Substitutions in a minibinder against the Gnk2-homologous domain of At4g11521

The target was the Gnk2-homologous domain of the putative cysteine-rich receptor-like protein kinase At4g11521 from Arabidopsis thaliana.

Target sequence: MEPSQPVSDPAPIGVDLTLFDRIWDELMSRTITTASRTHGSLSFGHKYYAADVASLTTFQTIYTMVQCTPDVSSGDCEFCLKRTVLDYKKCCRGHIGGAFVRPFCFIRWDLYPF

Starting minibinder sequence: MKEPFKRLSPEVLKNVMDELAKLPPEIGERLLQQFILAMQQLHESSPGAKFDAEVEGDRIIILRIK

Backbone model:
């Protein structure tokens, strides 16, 4: 019986998974910090949103966005998003794109621009 | 109304909806709203991509499968 999540399947094209995970973690960490600091009193009606990118290789970039619903505190937003990043490591390392959806927050990443 | 889910197989969508119906109503309703928004983004920004999706507890995991 295999574990509940098949690690490294499918892996990013031509990229070491350790490198991918490191870049992904750094990207998500800074994107989450930006999103949770973006309050509804800022310039737009869509608070708790951030998008960012990180170069993976010469030809590949990781694109990400994160968002919380507007009805939670900044701290609850950060908590929801950080818990959700841990979900990736439990199930989904090496997937080139996806999304994790929770009732109060949402994370998306892809190697395809969006 | 069905366009956001075009990138999921009908079987996957049915399974997600069935699992959402098992959650407490408040949680299931919010999660469904978030799922719809997520699929709208994926549909609009990922031409030709296809996805798998699974409900685990109070979250939905969506993975690009090409």
């Amino acid at each position: 019986m295999e574990p509940s999540q098949p690690v490294s399947d499918p892996a990013p094209i031509g990229v070491d998974l350790t490198l991918f995970d490191r870049i992904w973690d750094e990207l998500m960490s800074r994107t989450i910090t930006t999103a949770s600091r973006t309050h509804g009193s800022l310039s737009f009606g869509h608070k708790y949103y951030a998008a960012d990118v990180a170069s993976l290789t010469t030809f590949q970039t990781i694109y990400t966005m994160v968002q919380c619903t507007p009805d939670v505190s900044s701290g609850d937003c950060e908590f929801c998003l950080k818990r959700t990043v841990l979900d990736y490591k439990k199930c989904c390392r090496g997937h080139i794109g996806g999304a994790f959806v929770r009732p109060f927050c949402f994370i998306r990443w892809d190697l395809y621009p969006f | 109304m069905k366009e956001p889910f075009k990138r999921l197989s009908p079987e996957v969508l049915k399974n997600v909806m069935d699992e959402l119906a098992k959650l407490p109503p408040e949680i299931g309703e919010r999660l469904l709203q978030q799922f719809i928004l997520a699929m709208q983004q994926l549909h609009e920004s990922s031409p030709g991509a296809k996805f798998d999706a699974e409900v685990e507890g109070d979250r939905i995991i969506i993975l690009r499968i090409k």

All structures and binding outcomes reported here were computed predictions, not measurements.

Round 1. Leucine 31 and phenylalanine 35, in the binder's second helix, were both changed to tyrosine. Leu31 had rested against target Val101 and Arg102, while Phe35 had only grazed Val101. The variant ranked far worse than the starting design, which remained the incumbent. Tyr31 lay against target Arg102 and Pro103, and binder Gln34 lost both its hydrogen bond to the Arg102 backbone and its contact with Pro103. The larger, more polar side chains may have disturbed the seating of the helix, although their effects were not separated.

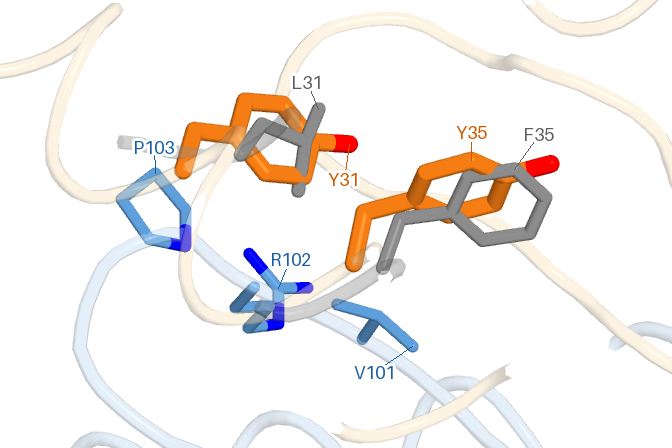
Leucine 31 and phenylalanine 35 to tyrosine, with old side chains in gray, new ones in orange, and target Val101, Arg102 and Pro103 in blue. Here and below, any dashes link polar atoms that lie close in one sampled model; the description keeps to bonds found in a majority of the models.

Round 2. Leucine 42, a second-helix residue in contact with target Arg108, was changed to isoleucine. The substitution was predicted to be beneficial and was carried forward. Ile42 met the same arginine, so the contacts did not explain the gain; the β-branched shape may simply have fitted better against the aliphatic part of that side chain.

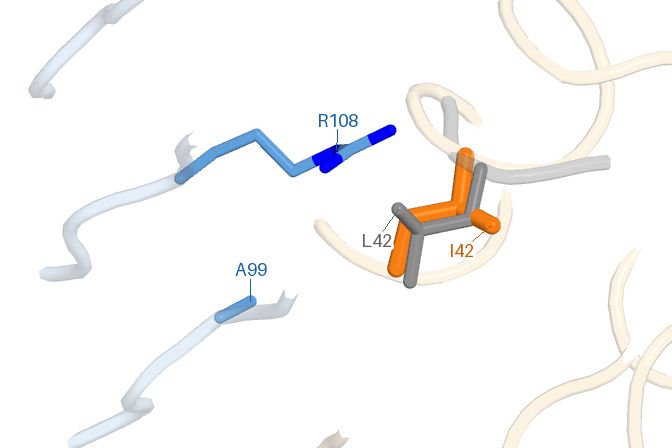
Leucine 42 to isoleucine, with target Ala99 and Arg108.

Round 3. Arginine 64, in the binder's second strand, was changed to histidine. The arginine had formed a salt bridge with target Asp110 and a backbone hydrogen bond with Gly97, and had lain against Ile96, Gly97 and Tyr112. This variant scored below the incumbent. His64 preserved the interactions with Gly97 and Tyr112 but not those with Asp110 or Ile96. A shorter, mostly uncharged side chain was probably a poor partner for the aspartate.

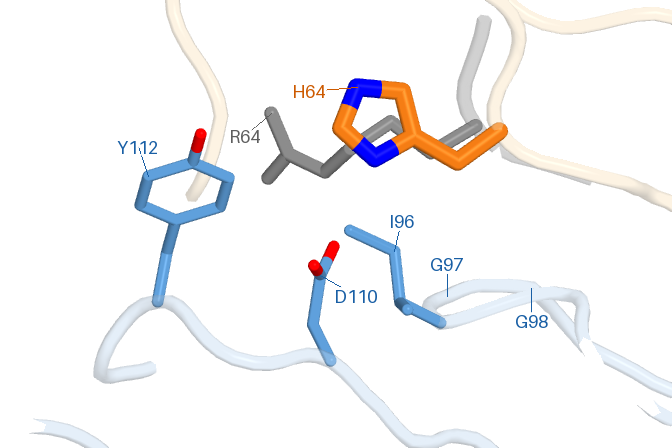
Arginine 64 to histidine, with target Ile96, Gly97, Gly98, Asp110 and Tyr112.

Round 4. Leucine 37, which made only marginal contact with target Phe106 from the second helix, was changed to phenylalanine. The substitution was predicted to be neutral and was not kept. Phe37 made fuller contact with Phe106, but bringing the aromatic rings together apparently added little.

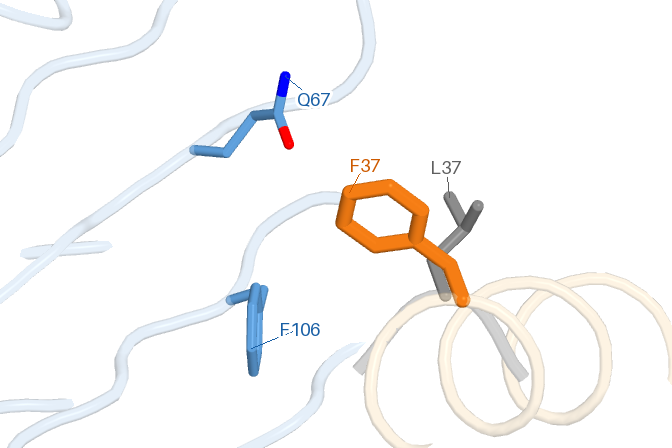
Leucine 37 to phenylalanine, with target Gln67 and Phe106.

Round 5. Isoleucine 27 to tryptophan, in the second helix, was combined with aspartate 58 to tyrosine, in the loop before the second strand. Ile27 had brushed target Pro103, and Asp58 had formed a salt bridge with target Arg102. The pair scored far below the incumbent. The variant could not be placed reliably on the target, so no new contacts could be assigned. Added bulk near Pro103 was a possible cause, but neither substitution could be singled out.

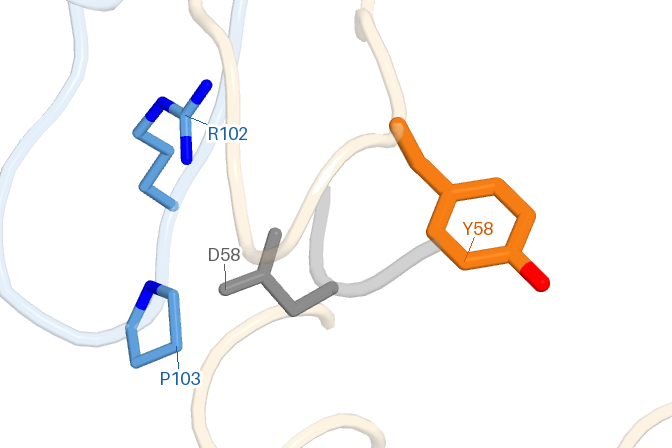
Aspartate 58 to tyrosine, with target Arg102 and Pro103, shown by superimposing the variant on the incumbent's pose.

Round 6. Glutamine 41 was changed to leucine in the second helix, and arginine 59 to valine in the second strand. Gln41 had touched target Met65 and hydrogen-bonded to Arg108. Arg59 had formed a salt bridge with target Asp87 while lying against the similarly charged Arg102. The variant ranked level with the incumbent and was set aside. Leu41 made only glancing contact with target Met65, Phe106 and Arg108, whereas Val59 settled against Phe100 and Arg102. Relief of charge repulsion at position 59 may have been offset by a looser fit at position 41.

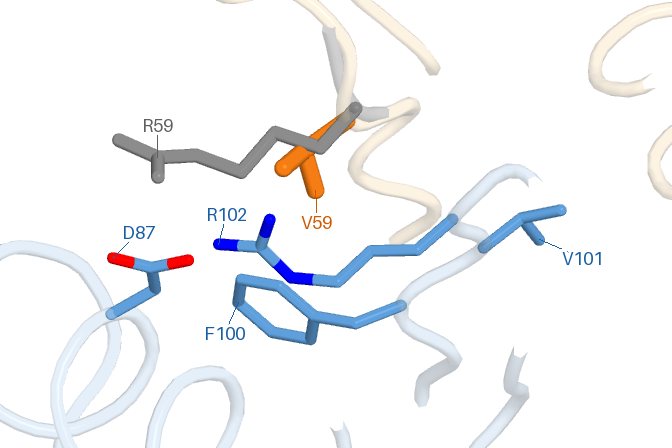
Arginine 59 to valine, with target Asp87, Phe100, Val101 and Arg102.

Round 7. Glutamine 41, the helix residue touching target Met65 and Arg108, was changed to glutamate. The predicted effect was neutral, and glutamine stayed. Glu41 remained against Met65 but lost the hydrogen bond to Arg108 and, despite its negative charge, formed no salt bridge there. That hydrogen bond therefore seemed to contribute little.

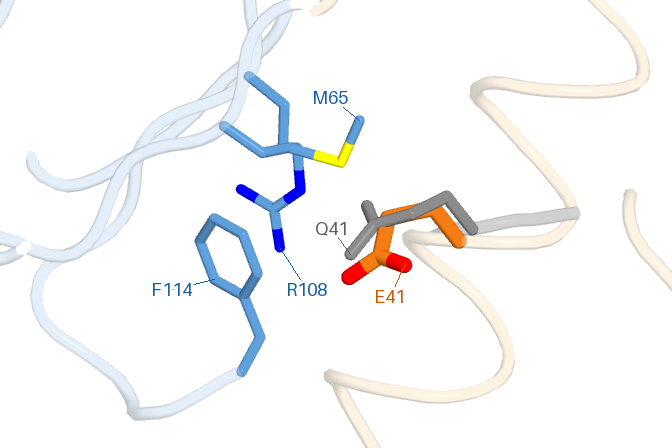
Glutamine 41 to glutamate, with target Met65, Arg108 and Phe114.

Round 8. Leucine 31 to histidine was paired with arginine 59 to tryptophan. In the incumbent, Leu31 touched target Val101, Arg102 and Pro103, and Arg59 touched target Asp87 and Arg102. The combination ranked worse. His31 kept the leucine's partners and added a hydrogen bond to the Val101 backbone, while Trp59 gave up the salt bridge and spread across target Thr84, Asp87, Phe100 and Arg102. The broader contact did not account for the decline, which might have reflected partial burial of a polar histidine or crowding by either ring.

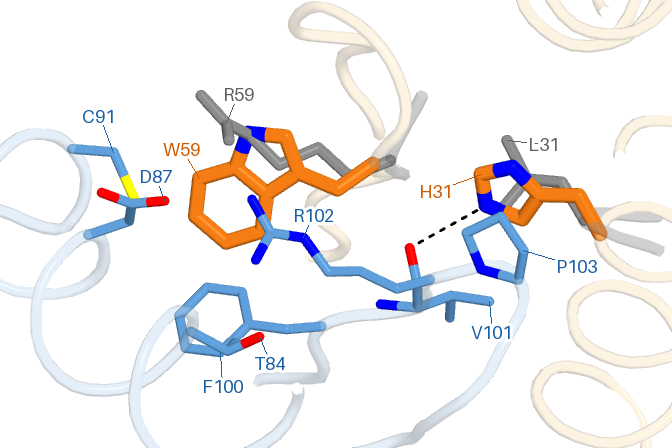
Arginine 59 to tryptophan and leucine 31 to histidine, with target residues including Asp87, Phe100, Val101, Arg102 and Pro103.

Round 9. Isoleucine 62, in the second strand, was changed to glutamine. It had rested on target Ala99 and shared a backbone hydrogen bond with it. The substitution was predicted to be deleterious. The backbone bond survived, but the side-chain contact was lost. Elsewhere, binder Gln41 lost contact with target Met65, and binder Arg30 gained a hydrogen bond to the target Pro103 backbone. A polar amide probably covered the alanine's methyl group less well than a branched hydrocarbon had.

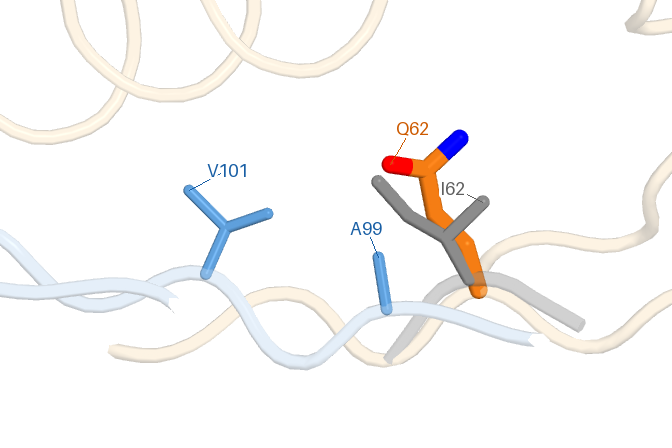
Isoleucine 62 to glutamine, with target Ala99 and Val101.

Round 10. Leucine 31 was changed to alanine, shortening the helix side chain that met target Val101, Arg102 and Pro103. The variant scored about the same as the incumbent and was not adopted. Ala31 retained only faint contact with Pro103. The leucine's contacts thus appeared dispensable, suggesting that any harm from tyrosine or histidine here had come from what those rings introduced.

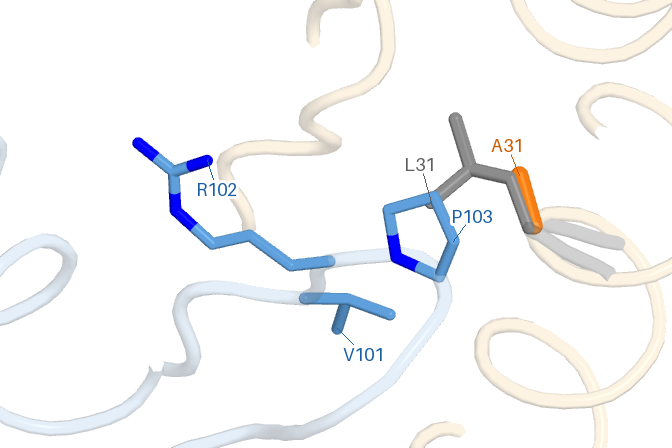
Leucine 31 to alanine, with target Val101, Arg102 and Pro103.

Round 11. Aspartate 58 was changed to tryptophan and arginine 59 to aspartate, where the binder's loop entered its second strand. The old residues had formed salt bridges with target Arg102 and Asp87, respectively. Together the substitutions were predicted to be neutral, and neither was kept. Trp58 lay against target Pro103, while Asp59 touched Phe100 and took over the salt bridge to Arg102. Binder Gln34 also gained a hydrogen bond to the target Cys105 backbone, and binder Gln41 reached target Phe114. Moving the negative charge along by one residue may have compensated for its removal from position 58.

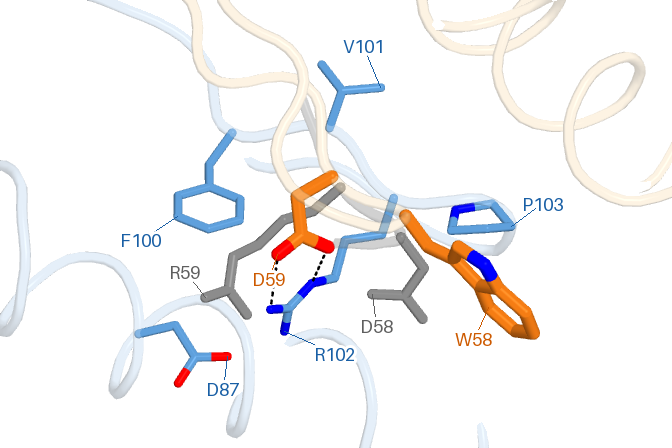
Arginine 59 to aspartate and aspartate 58 to tryptophan, with target Asp87, Phe100, Val101, Arg102 and Pro103.

Round 12. Isoleucine 42 to glutamine was tested with isoleucine 60 to phenylalanine. Ile42, in the helix, had leaned on target Arg108, and Ile60, in the strand, had shared a backbone hydrogen bond with target Val101. The variant ranked far worse than the incumbent, and its modelled position was too uncertain for contacts to be read. Loss of nonpolar contact at position 42, disruption of strand pairing by a large ring at position 60, or both could have been responsible.

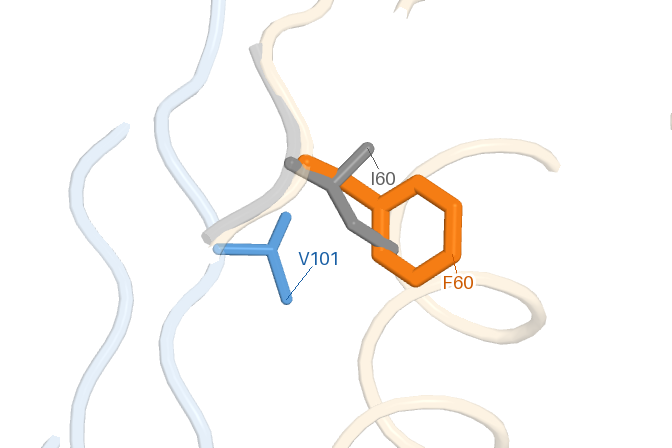
Isoleucine 60 to phenylalanine, with target Val101.

Round 13. Arginine 64, the strand residue engaging target Ile96, Gly97, Asp110 and Tyr112, was changed to asparagine. The result scored below the incumbent. Asn64 scarcely reached Gly97, and both the salt bridge and the backbone hydrogen bond disappeared. Binder Leu63 lost contact with target Trp109, while binder Ile65 came against target Gly98. Taken with the histidine result, this suggested that a long, positively charged side chain helped anchor this end of the strand.

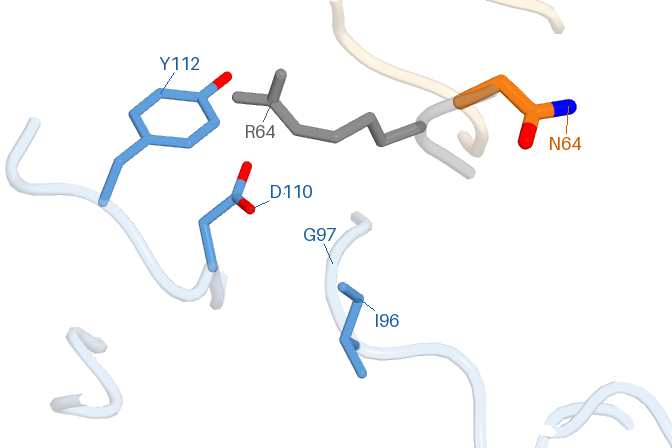
Arginine 64 to asparagine, with target Ile96, Gly97, Asp110 and Tyr112.

Round 14. Leucine 63, which met target Cys92, His95 and Trp109 from the second strand, was changed to lysine. The ranking was essentially unchanged, and leucine was retained. Lys63 still touched Cys92 and His95, though no longer Trp109. Its methylene chain plausibly supplied enough nonpolar surface to stand in for leucine.

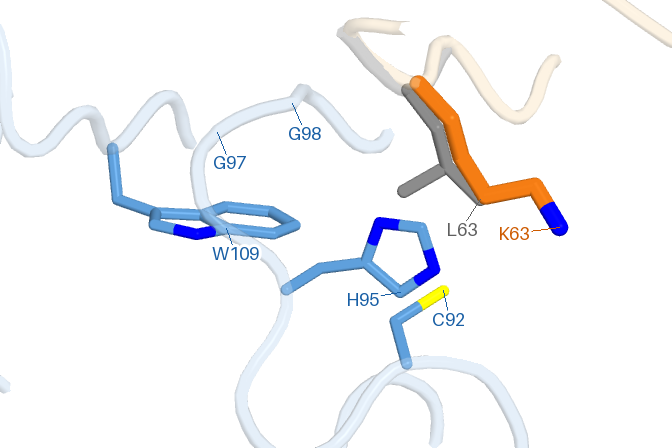
Leucine 63 to lysine, with target Cys92, His95, Gly97, Gly98 and Trp109.

Round 15. Arginine 59 to valine was tested alone, replacing the strand residue that paired with target Asp87 and lay beside target Arg102. The variant ranked better and became the incumbent. Val59 sat against target Phe100 and Arg102, while binder Gln41 lost contact with target Met65. Compact nonpolar contact and the removal of a positive charge near Arg102 probably outweighed the lost salt bridge. The result also implied that Leu41 had masked this benefit in round 6.

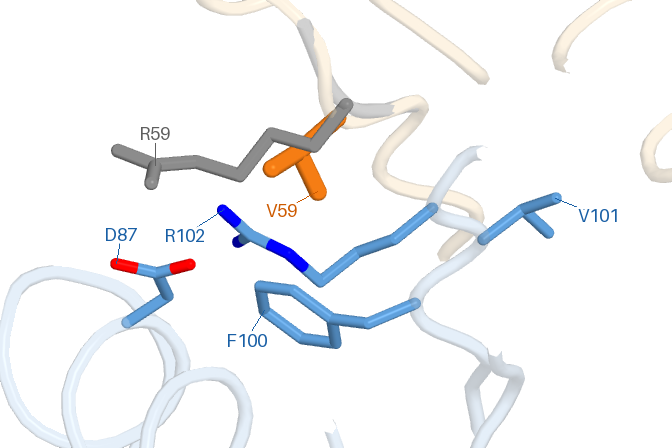
Arginine 59 to valine, with target Asp87, Phe100, Val101 and Arg102.

Round 16. Lysine 2, in the binder's N-terminal loop and without a persistent partner on the target, was changed to proline. The substitution was predicted to be neutral, and the incumbent stood. Pro2 likewise made no lasting contact, consistent with a position outside the interface.

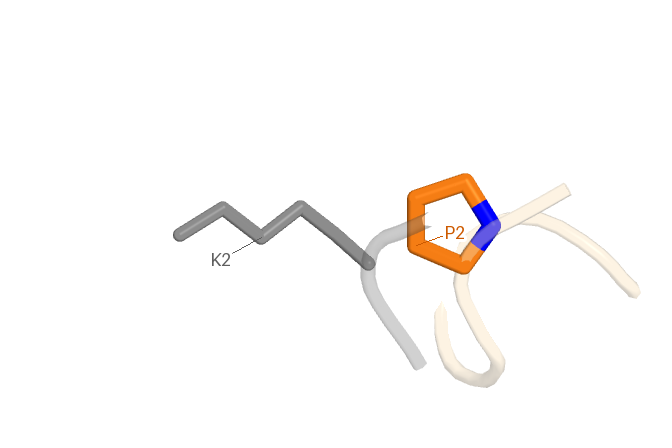
Lysine 2 to proline, with no target residue near enough to be drawn.

Round 17. Lysine 2 to proline was combined with alanine 38 to valine. Lys2 had no regular target contact, whereas Ala38, in the second helix, touched target Phe106. The pair scored above the incumbent, and both substitutions were kept. Pro2 stayed clear of the target, Val38 reached target Val101 as well as Phe106, and binder Gln41 regained contact with target Met65. Because proline alone had been neutral, the gain most likely came from valine filling the nonpolar space between Val101 and Phe106.

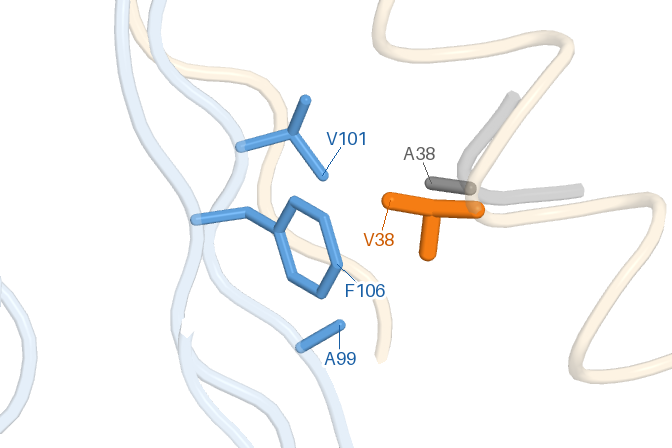
Alanine 38 to valine, with target Ala99, Val101 and Phe106.

The round 17 variant was the best overall. It carried lysine 2 to proline, alanine 38 to valine, leucine 42 to isoleucine and arginine 59 to valine. It ranked far better than the starting design, and its interface was predicted with confidence.

Final sequence: MPEPFKRLSPEVLKNVMDELAKLPPEIGERLLQQFILVMQQIHESSPGAKFDAEVEGDVIIILRIK

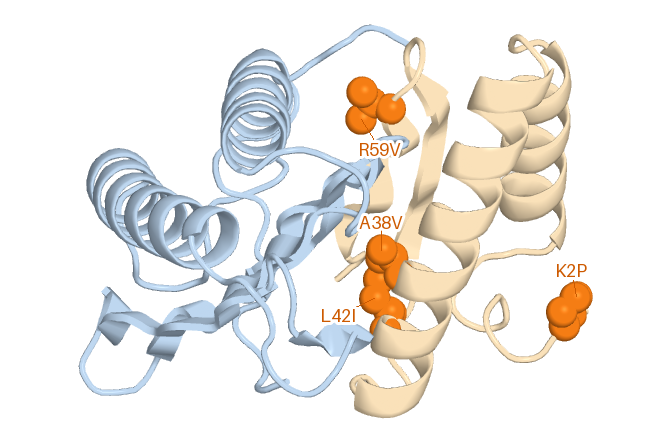
The final complex, with the target in pale blue, the binder in pale orange, and side chains that differ from the starting design as orange spheres.

Overall, the predictions favored a binder that engaged this target with both a strand and a helix. Binder strand residues 60, 62 and 64 formed backbone hydrogen bonds with target Val101, Ala99 and Gly97, respectively. The preferred side chains were a compact, nonpolar valine at 59 beside target Phe100 and Arg102, a hydrophobic isoleucine at 62 over Ala99, and an arginine at 64 reaching Asp110. On the helix, β-branched nonpolar residues were favored at 38, against target Val101 and Phe106, and at 42, against Arg108. Binder Arg30, Gln34 and Ser45 added polar bonds to target Thr69 and Asp71, the Arg102 backbone, and Arg108, respectively, but were never varied.

Binder positions 31, 37, 41 and 63 each accepted a substitution without clear gain or loss, and extra contact did not by itself improve a design. The predictions argued against a polar residue at 62, shorter uncharged residues at 64 and, by inference, a positive charge at 59 beside target Arg102. Aromatic rings at binder positions 27, 31 and 60 also warranted caution, although each was tested only alongside another substitution.